The starting design was a nanobody modelled against a PadR family transcriptional regulator from a Clostridiaceae bacterium. All structures and effects reported here were computed by structure prediction, and none was measured.

Target sequence: MYDTLVTLKRGLTEILALRLLLEGDQYGYQFVRLIRERSEGKVSLTEGALYTTLYRLEAAGHVTSEDTLVGLKRRRRYYKISDQGRQYAADEIKKYERLSEGVMAVLHYKPKSKSAK

Starting nanobody: QVQLVESGGGLVQPGGRLRLSCAASGFTFSSAVMQWYRQSPGTERELVAAIGPSEGWLDYGDSVKGRFTISRDNAKTTVYLEMNSLKPEDTATYYCSANEDDAEYWGRGTQVTVSS

The two are predicted to dock like this:
């Protein structure tokens, strides 16, 4: 059985990560926290799903990352969107917005009644 | 069938060290992002460490403060967590996790208890 929800989550994770990176550079933990906070708990992603997405985006050249030392010896991976990535993000967000509008149009469609009003 | 089997947990004194192992099978280990999470009763699960398919791609949770090191051995399809300078607040069930593209897998966990 094909899991349509899994496919939607993958595309959703990418769009949300790119949107946050357009606002500024991010540490990995900030993505999960900000997505949960801004969605008021309606969207919840694991760090593993997010890291897999970030890894793919970096491999495609849309994102770069580097390790930084924070405090005494805490290592954190810091993510930045590249110039190529900014264009990719703009395009993919627009595609998603268009898709989302189409989905909502279907879900909210009110067919005409047999007694025509 | 996918399996993630954690081992190496146990009781240890404060200041001690432990090495956790997670033996993996049933998926393409070399392409997966591997993680360690932990959870204590009454708390949310938290990320401890993550390692990408390339060993240079690493991330760590805030609470471990450079005391823990994640590593992987693709030939043995195993991910490790070296835990040093253990504290009572590190007491938790530690879970191995894997993400391979659209799939997410979890182990059953191994208990780590840090107590006098």

Residues were numbered sequentially along each chain, without an antibody numbering scheme. The nanobody lay across the target helix bearing Tyr51, Thr52 and Tyr55. In CDR2, Trp57 and Asp59 contacted both this helix and the target strand bearing Arg77. In CDR3, Asp101 and Asp102 paired with target Arg56 and Arg10, respectively, while framework Glu44 and Asp62 formed further salt bridges. Each mutant was compared with the parent sequence, meaning the best design up to that point.

Swapping in p.Trp57Glu was predicted to weaken binding. The CDR2 tryptophan had rested against target Tyr51, Tyr55, Arg77 and Tyr79, and the mutant could not be placed reliably. A charged glutamate probably could not replace that broad aromatic surface.

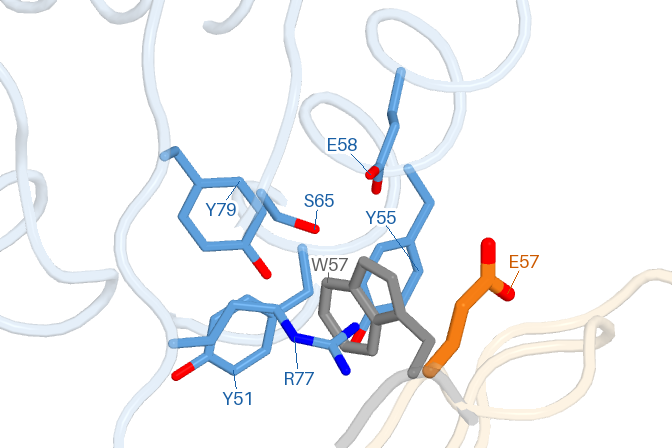
The p.Trp57Glu swap near target Tyr51, Tyr55, Arg77 and Tyr79, with the old side chain gray, the new one orange and target residues blue. The close-ups each come from a single predicted structure, whose polar contacts are dashed; only those that persist from model to model count as bonds in the text.

According to the structural model, p.Asp102Tyr greatly increased binding. The CDR3 aspartate had touched target Val6 and formed a salt bridge with Arg10. Tyrosine kept contact with Arg10, reached Ala49, Thr52, Thr53 and Arg56, and hydrogen-bonded to the side chain and backbone of Thr53. Filling this helical site with a polar-tipped ring apparently outweighed the lost charge pair. The mutant became the parent sequence.

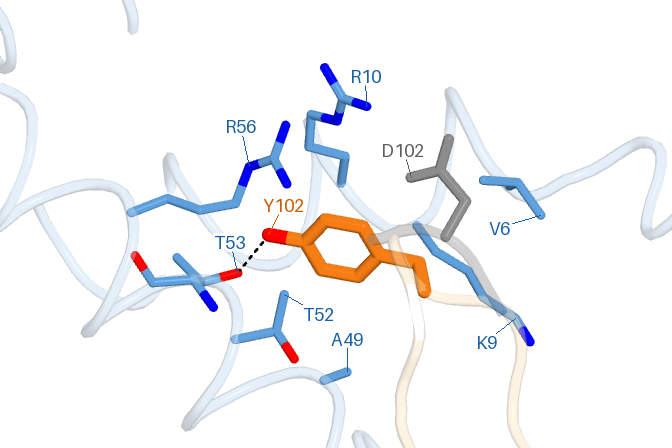
The p.Asp102Tyr swap with target Arg10, Ala49, Thr52, Thr53 and Arg56.

The predicted effect of p.Val33Gln/p.Ser54Trp was a reduction in binding. In CDR1, valine had touched target Tyr51 and Thr52, whereas glutamine kept only Tyr51. In CDR2, tryptophan met target Tyr55 as serine had, but neighbouring Pro53 and Gly56 lost their contacts. Neither swap could be blamed individually.

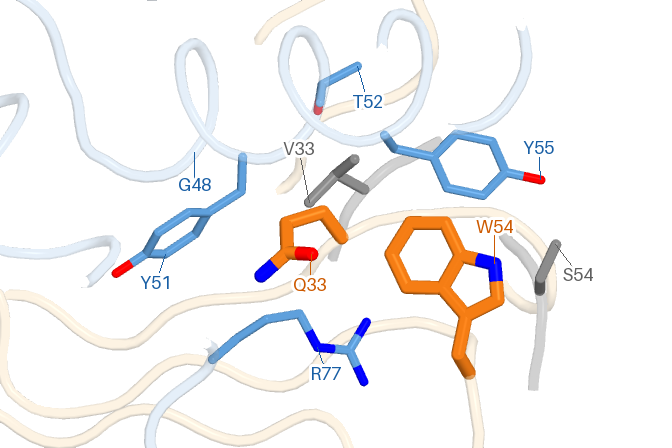
The p.Val33Gln/p.Ser54Trp swaps with target Tyr51, Thr52 and Tyr55.

Introducing p.Ser54Asp was expected to yield a weaker binder. Aspartate replaced serine's packing against target Tyr55 with a hydrogen bond, while binder Asp59 lost its bond to the backbone of target Arg77. In this parent sequence, the exchange appeared unfavorable.

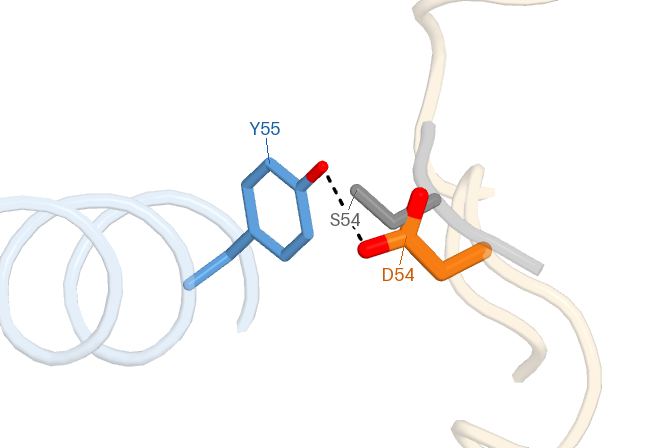
The p.Ser54Asp swap beside target Tyr55.

In the model, p.Asn99Tyr sharply decreased binding. The CDR3 asparagine had lain against target Gly48 and hydrogen-bonded to Thr52, and the mutant had no dependable binding orientation. So close to the helix backbone, there was probably too little room for a ring.

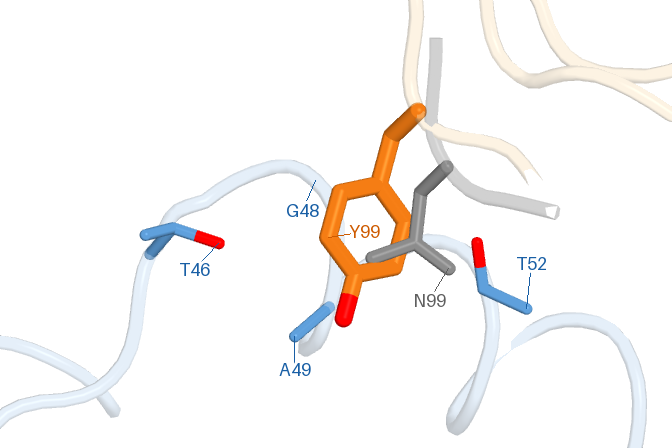
The p.Asn99Tyr swap near target Gly48, Ala49 and Thr52.

For p.Gly52Val, the computed effect on binding was an improvement. Glycine had made no lasting contact from this CDR2 position, whereas valine sat against target Tyr55. The added nonpolar surface seemed to outweigh reduced contact from binder Ser54 and the loss of backbone hydrogen bonds from Gly56 and Leu58 to target Arg77. The swap was carried forward.

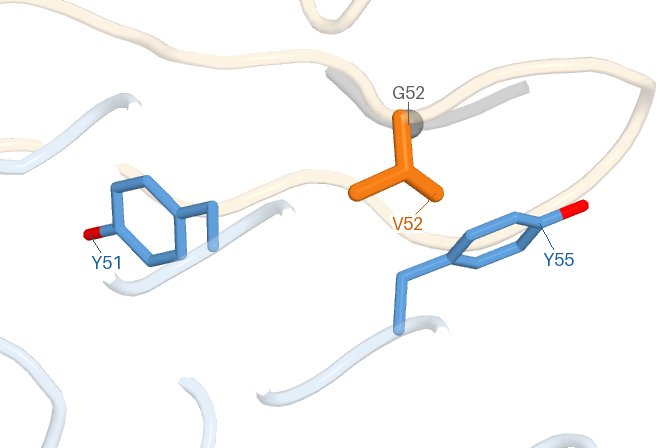
The p.Gly52Val swap with target Tyr51 and Tyr55.

Swapping in p.Tyr102Gly was predicted to leave a much weaker binder. Tyrosine's packing and its hydrogen bonds to target Thr53 gave way to a faint contact with Val6, and binder Trp57 lost touch with target Leu54 and Tyr55. Emptying the CDR3 site apparently loosened the wider interface.

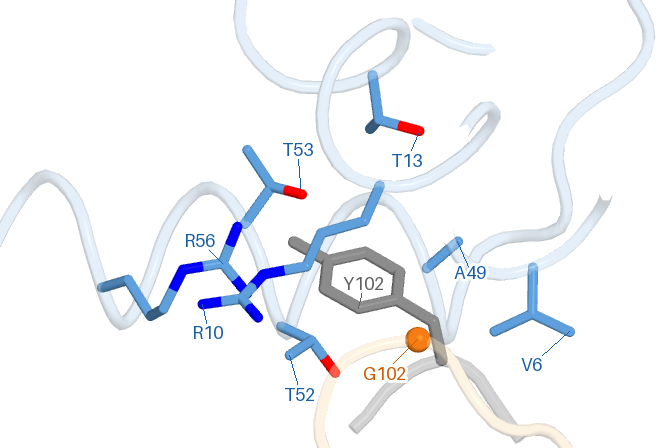
The p.Tyr102Gly swap with target Val6, Arg10, Thr52 and Thr53.

According to the model, p.Trp57Tyr/p.Asp59Ser greatly decreased binding. In the parent sequence, both CDR2 residues contacted target Tyr51, Arg77 and Tyr79, and Trp57 also reached Leu54, Tyr55 and Glu58. The mutant's placement was uncertain. The smaller side chains presumably could not sustain this network, although their separate effects were unresolved.

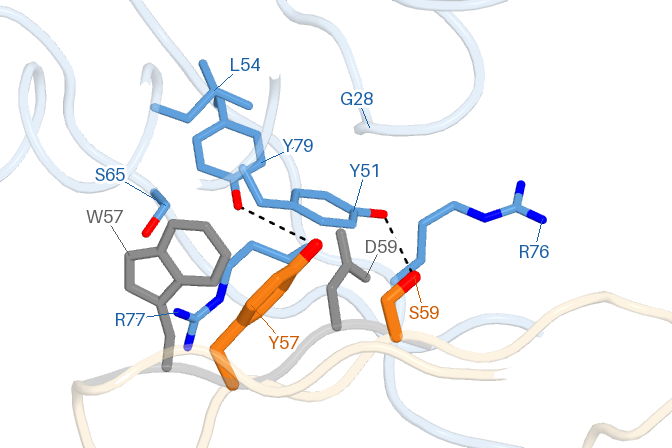
The p.Trp57Tyr/p.Asp59Ser swaps near target Tyr51, Leu54, Arg77 and Tyr79.

The predicted effect of p.Ser54Tyr was a large reduction in binding. Tyrosine lay against target Tyr55, which serine now only grazed. However, binder Trp57 lost its contacts with target Leu54 and Glu58, and binder Asp59 lost its bond to the target Arg77 backbone. The bulky ring may have displaced CDR2.

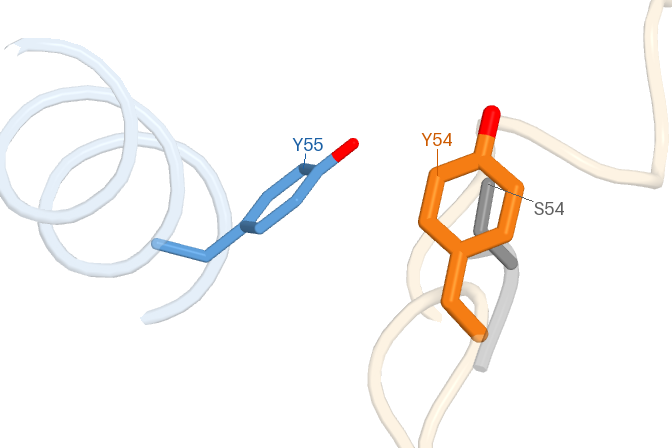
The p.Ser54Tyr swap beside target Tyr55.

Introducing p.Leu58Ser/p.Glu104Asp was expected to yield a stronger binder. At CDR2 position 58, both side chains merely brushed target Asp67 and Arg77. In CDR3, the shorter aspartate preserved glutamate's packing and hydrogen bond with target loop residue Thr46 and added a salt bridge to Lys9. That bridge was a plausible explanation, but neither swap was tested alone. Both entered the parent sequence.

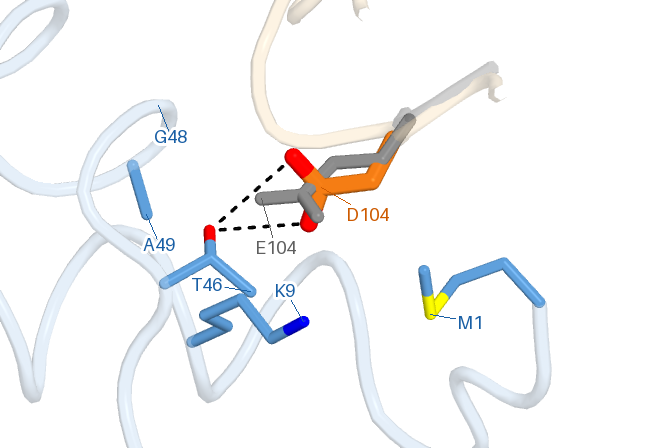
The p.Glu104Asp swap with target Lys9 and Thr46.

In the model, p.Ser54Asp left binding to the target essentially unaffected when made in this parent sequence. Aspartate tightened serine's marginal contact with target Tyr55 and added a hydrogen bond, while binder Lys65 turned from target Arg74 to pair with Asp67. Binder Asp59 again lost its bond to the target Arg77 backbone, perhaps offsetting these gains. The swap was not retained, and its earlier penalty appeared to depend on context.

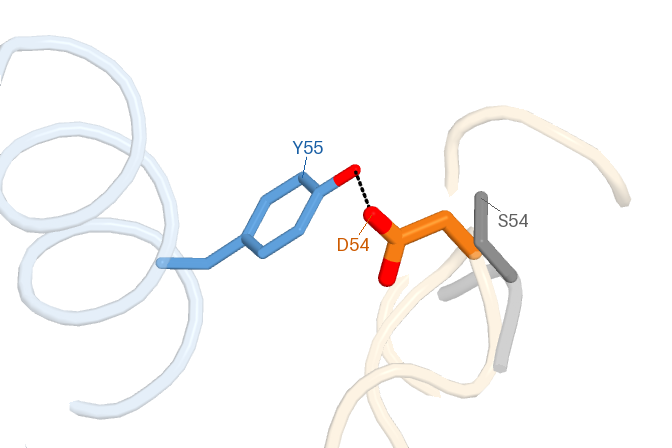
The p.Ser54Asp swap next to target Tyr55.

For p.Ala103Asn, the computed effect on binding was neutral. The CDR3 alanine had no persistent contact, and asparagine only skimmed target Val6. Binder Asp62 lost a salt bridge to target Arg74, but binder Lys65 also moved away from that like charge. The parent sequence was kept.

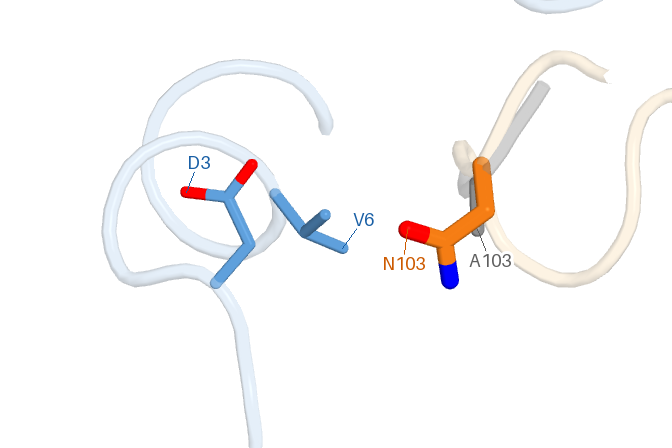
The p.Ala103Asn swap near target Asp3 and Val6.

Swapping in p.Gln35Thr was predicted to leave an about equally good binder. The shorter CDR1 side chain gave up glutamine's hydrogen bond to the backbone of target Gly48. Framework Tyr37 gained one to the adjacent backbone of target Glu47, which may have compensated. The swap was not adopted.

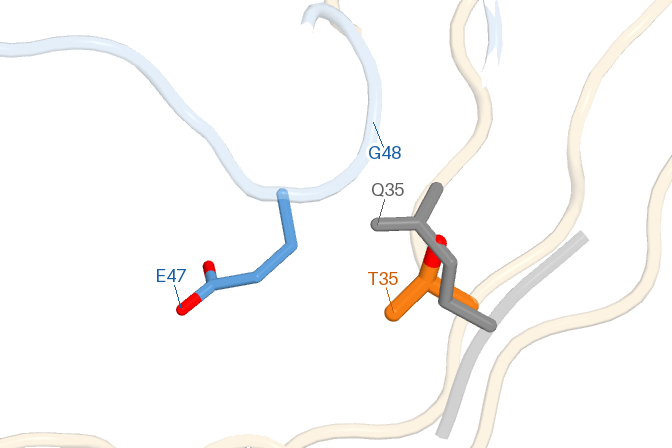
The p.Gln35Thr swap with target Glu47 and Gly48.

According to the model, p.Asp59Leu decreased binding. Aspartate had hydrogen-bonded to target Tyr51, Tyr79 and the Arg77 backbone, whereas leucine kept only nonpolar contact with Tyr51. The salt bridge from binder Glu44 to target Arg36 also disappeared. This CDR2 site seemed to need a compact hydrogen-bond acceptor.

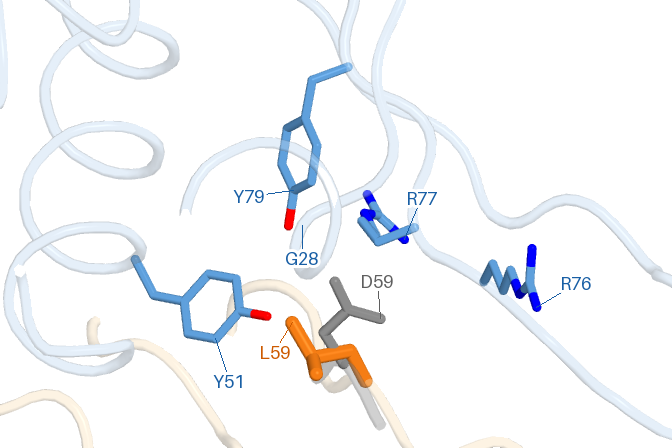
The p.Asp59Leu swap with target Tyr51, Arg77 and Tyr79.

The predicted effect of p.Tyr102Arg was a large reduction in binding. Arginine touched only target Val6, abandoning tyrosine's contacts with Lys9, Arg10, Ala49, Thr52 and Thr53. Besides lacking the ring, it was probably repelled by the site's positive charges.

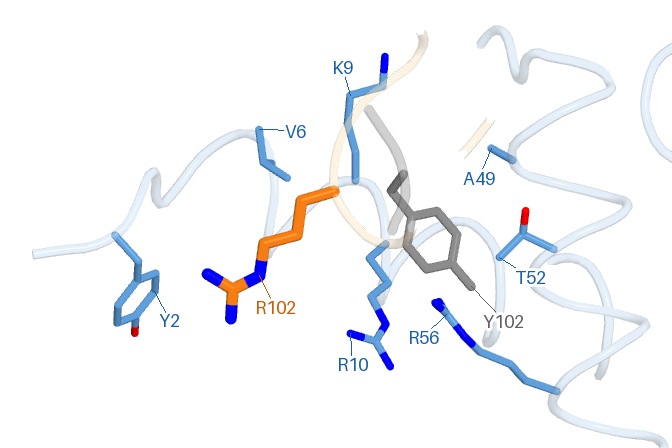
The p.Tyr102Arg swap with target Val6, Lys9, Arg10 and Arg56.

Introducing p.Ser54Asp/p.Ala103Asn was expected to leave binding about the same. As in the single mutants, aspartate hydrogen-bonded to target Tyr55 and asparagine grazed Val6. Binder Lys65 paired with target Asp67, but binder Asp59 lost contact with target Arg77. The combination showed no added benefit, and the parent sequence stood.

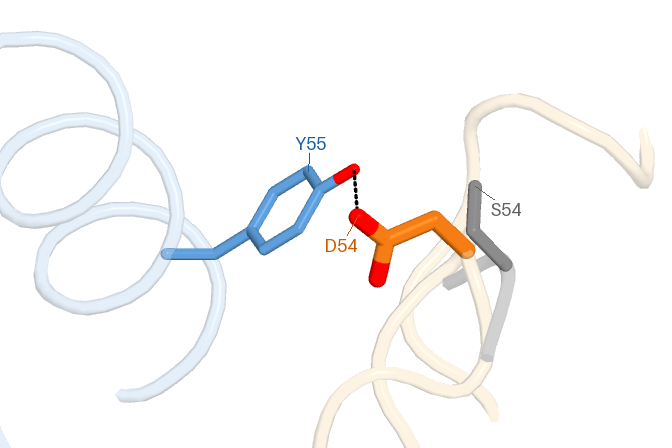
The p.Ser54Asp swap of the double mutant beside target Tyr55.

In the model, p.Glu55Gly left binding largely unchanged. Neither residue engaged the target consistently from this CDR2 position, so removing the side chain probably mattered little despite small shifts elsewhere. The swap was not carried forward.

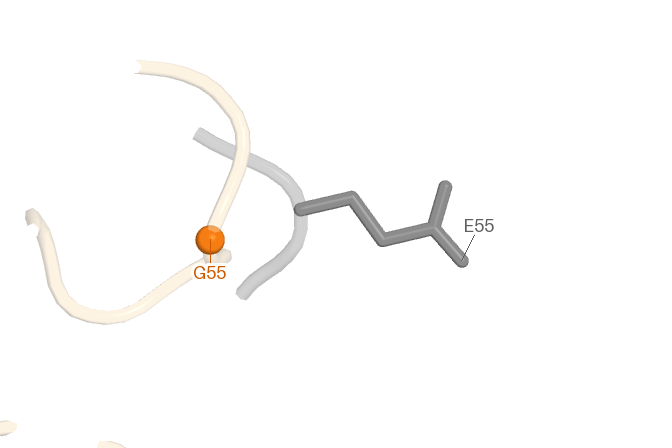
The p.Glu55Gly swap, with no target residue near enough to be drawn.

For p.Asp59Trp, the computed effect on binding was a large reduction. Tryptophan kept packing and a hydrogen bond with target Tyr51 but lost aspartate's links to Arg77 and Tyr79. Framework Tyr37 and Glu44 also lost contacts, suggesting that its bulk shifted the nanobody.

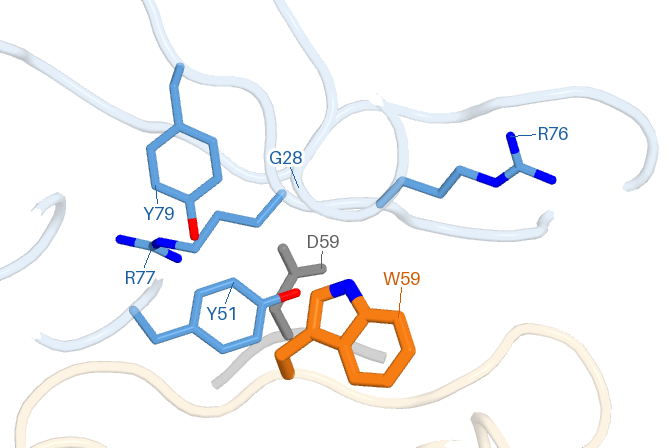
The p.Asp59Trp swap with target Tyr51, Arg77 and Tyr79.

Swapping in p.Val33Tyr/p.Tyr102Lys was predicted to leave a much weaker binder. Val33 had sat against target Tyr51 and Thr52, and Tyr102 had filled the site beside target Lys9 and Arg10. No trustworthy arrangement of the mutant complex emerged. Crowding at position 33 and charge repulsion at 102 were both plausible but could not be separated.

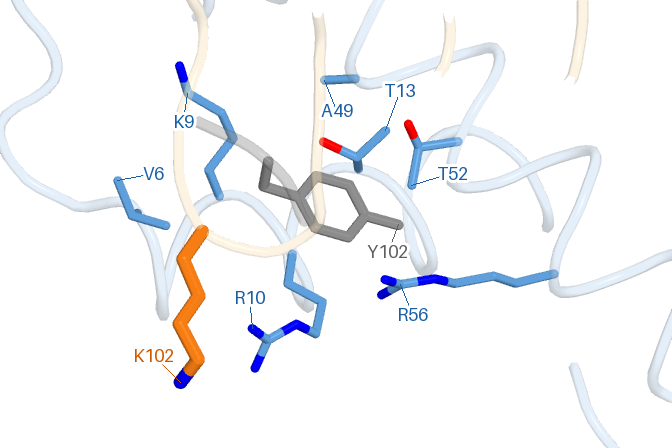
The p.Tyr102Lys swap, overlaid on the parent sequence's pose, near target Lys9, Arg10 and Arg56.

The best design overall was p.Gly52Val/p.Leu58Ser/p.Asp102Tyr/p.Glu104Asp. It was predicted to bind far better than the starting nanobody, and its interface was modelled with confidence.

Final nanobody: QVQLVESGGGLVQPGGRLRLSCAASGFTFSSAVMQWYRQSPGTERELVAAIVPSEGWSDYGDSVKGRFTISRDNAKTTVYLEMNSLKPEDTATYYCSANEDYADYWGRGTQVTVSS

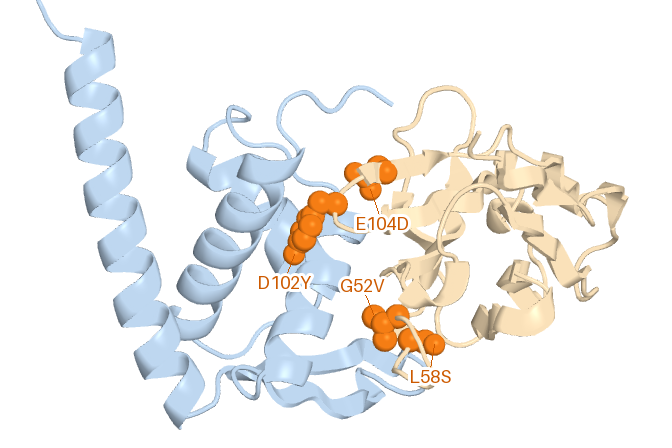
The final complex, with the target pale blue, the binder pale orange and side chains that differ from the start shown as orange spheres.

Taken together, the predictions favored a binder that gripped the target's Tyr51 helix with both CDR2 and CDR3. In CDR3, they favored tyrosine at 102, covering target Arg10, Ala49 and Thr52 and hydrogen-bonding to Thr53, with a small polar residue at 99. Aspartate at 104 suited target Lys9 and Thr46, although it was tested only alongside Ser58. In CDR2, they favored valine at 52 against target Tyr55, tryptophan at 57 across the tyrosine-rich surface, and aspartate at 59 linking target Tyr51, Arg77 and Tyr79. Binder positions 35, 55 and 103 tolerated the swaps tried, without predicted gain. The predictions disfavored bulky aromatics at 54, 59 and 99, leucine at 59, glutamate at 57, and glycine or a positive charge at 102. A new contact offered little when it came at the expense of those made by binder Trp57 and Asp59.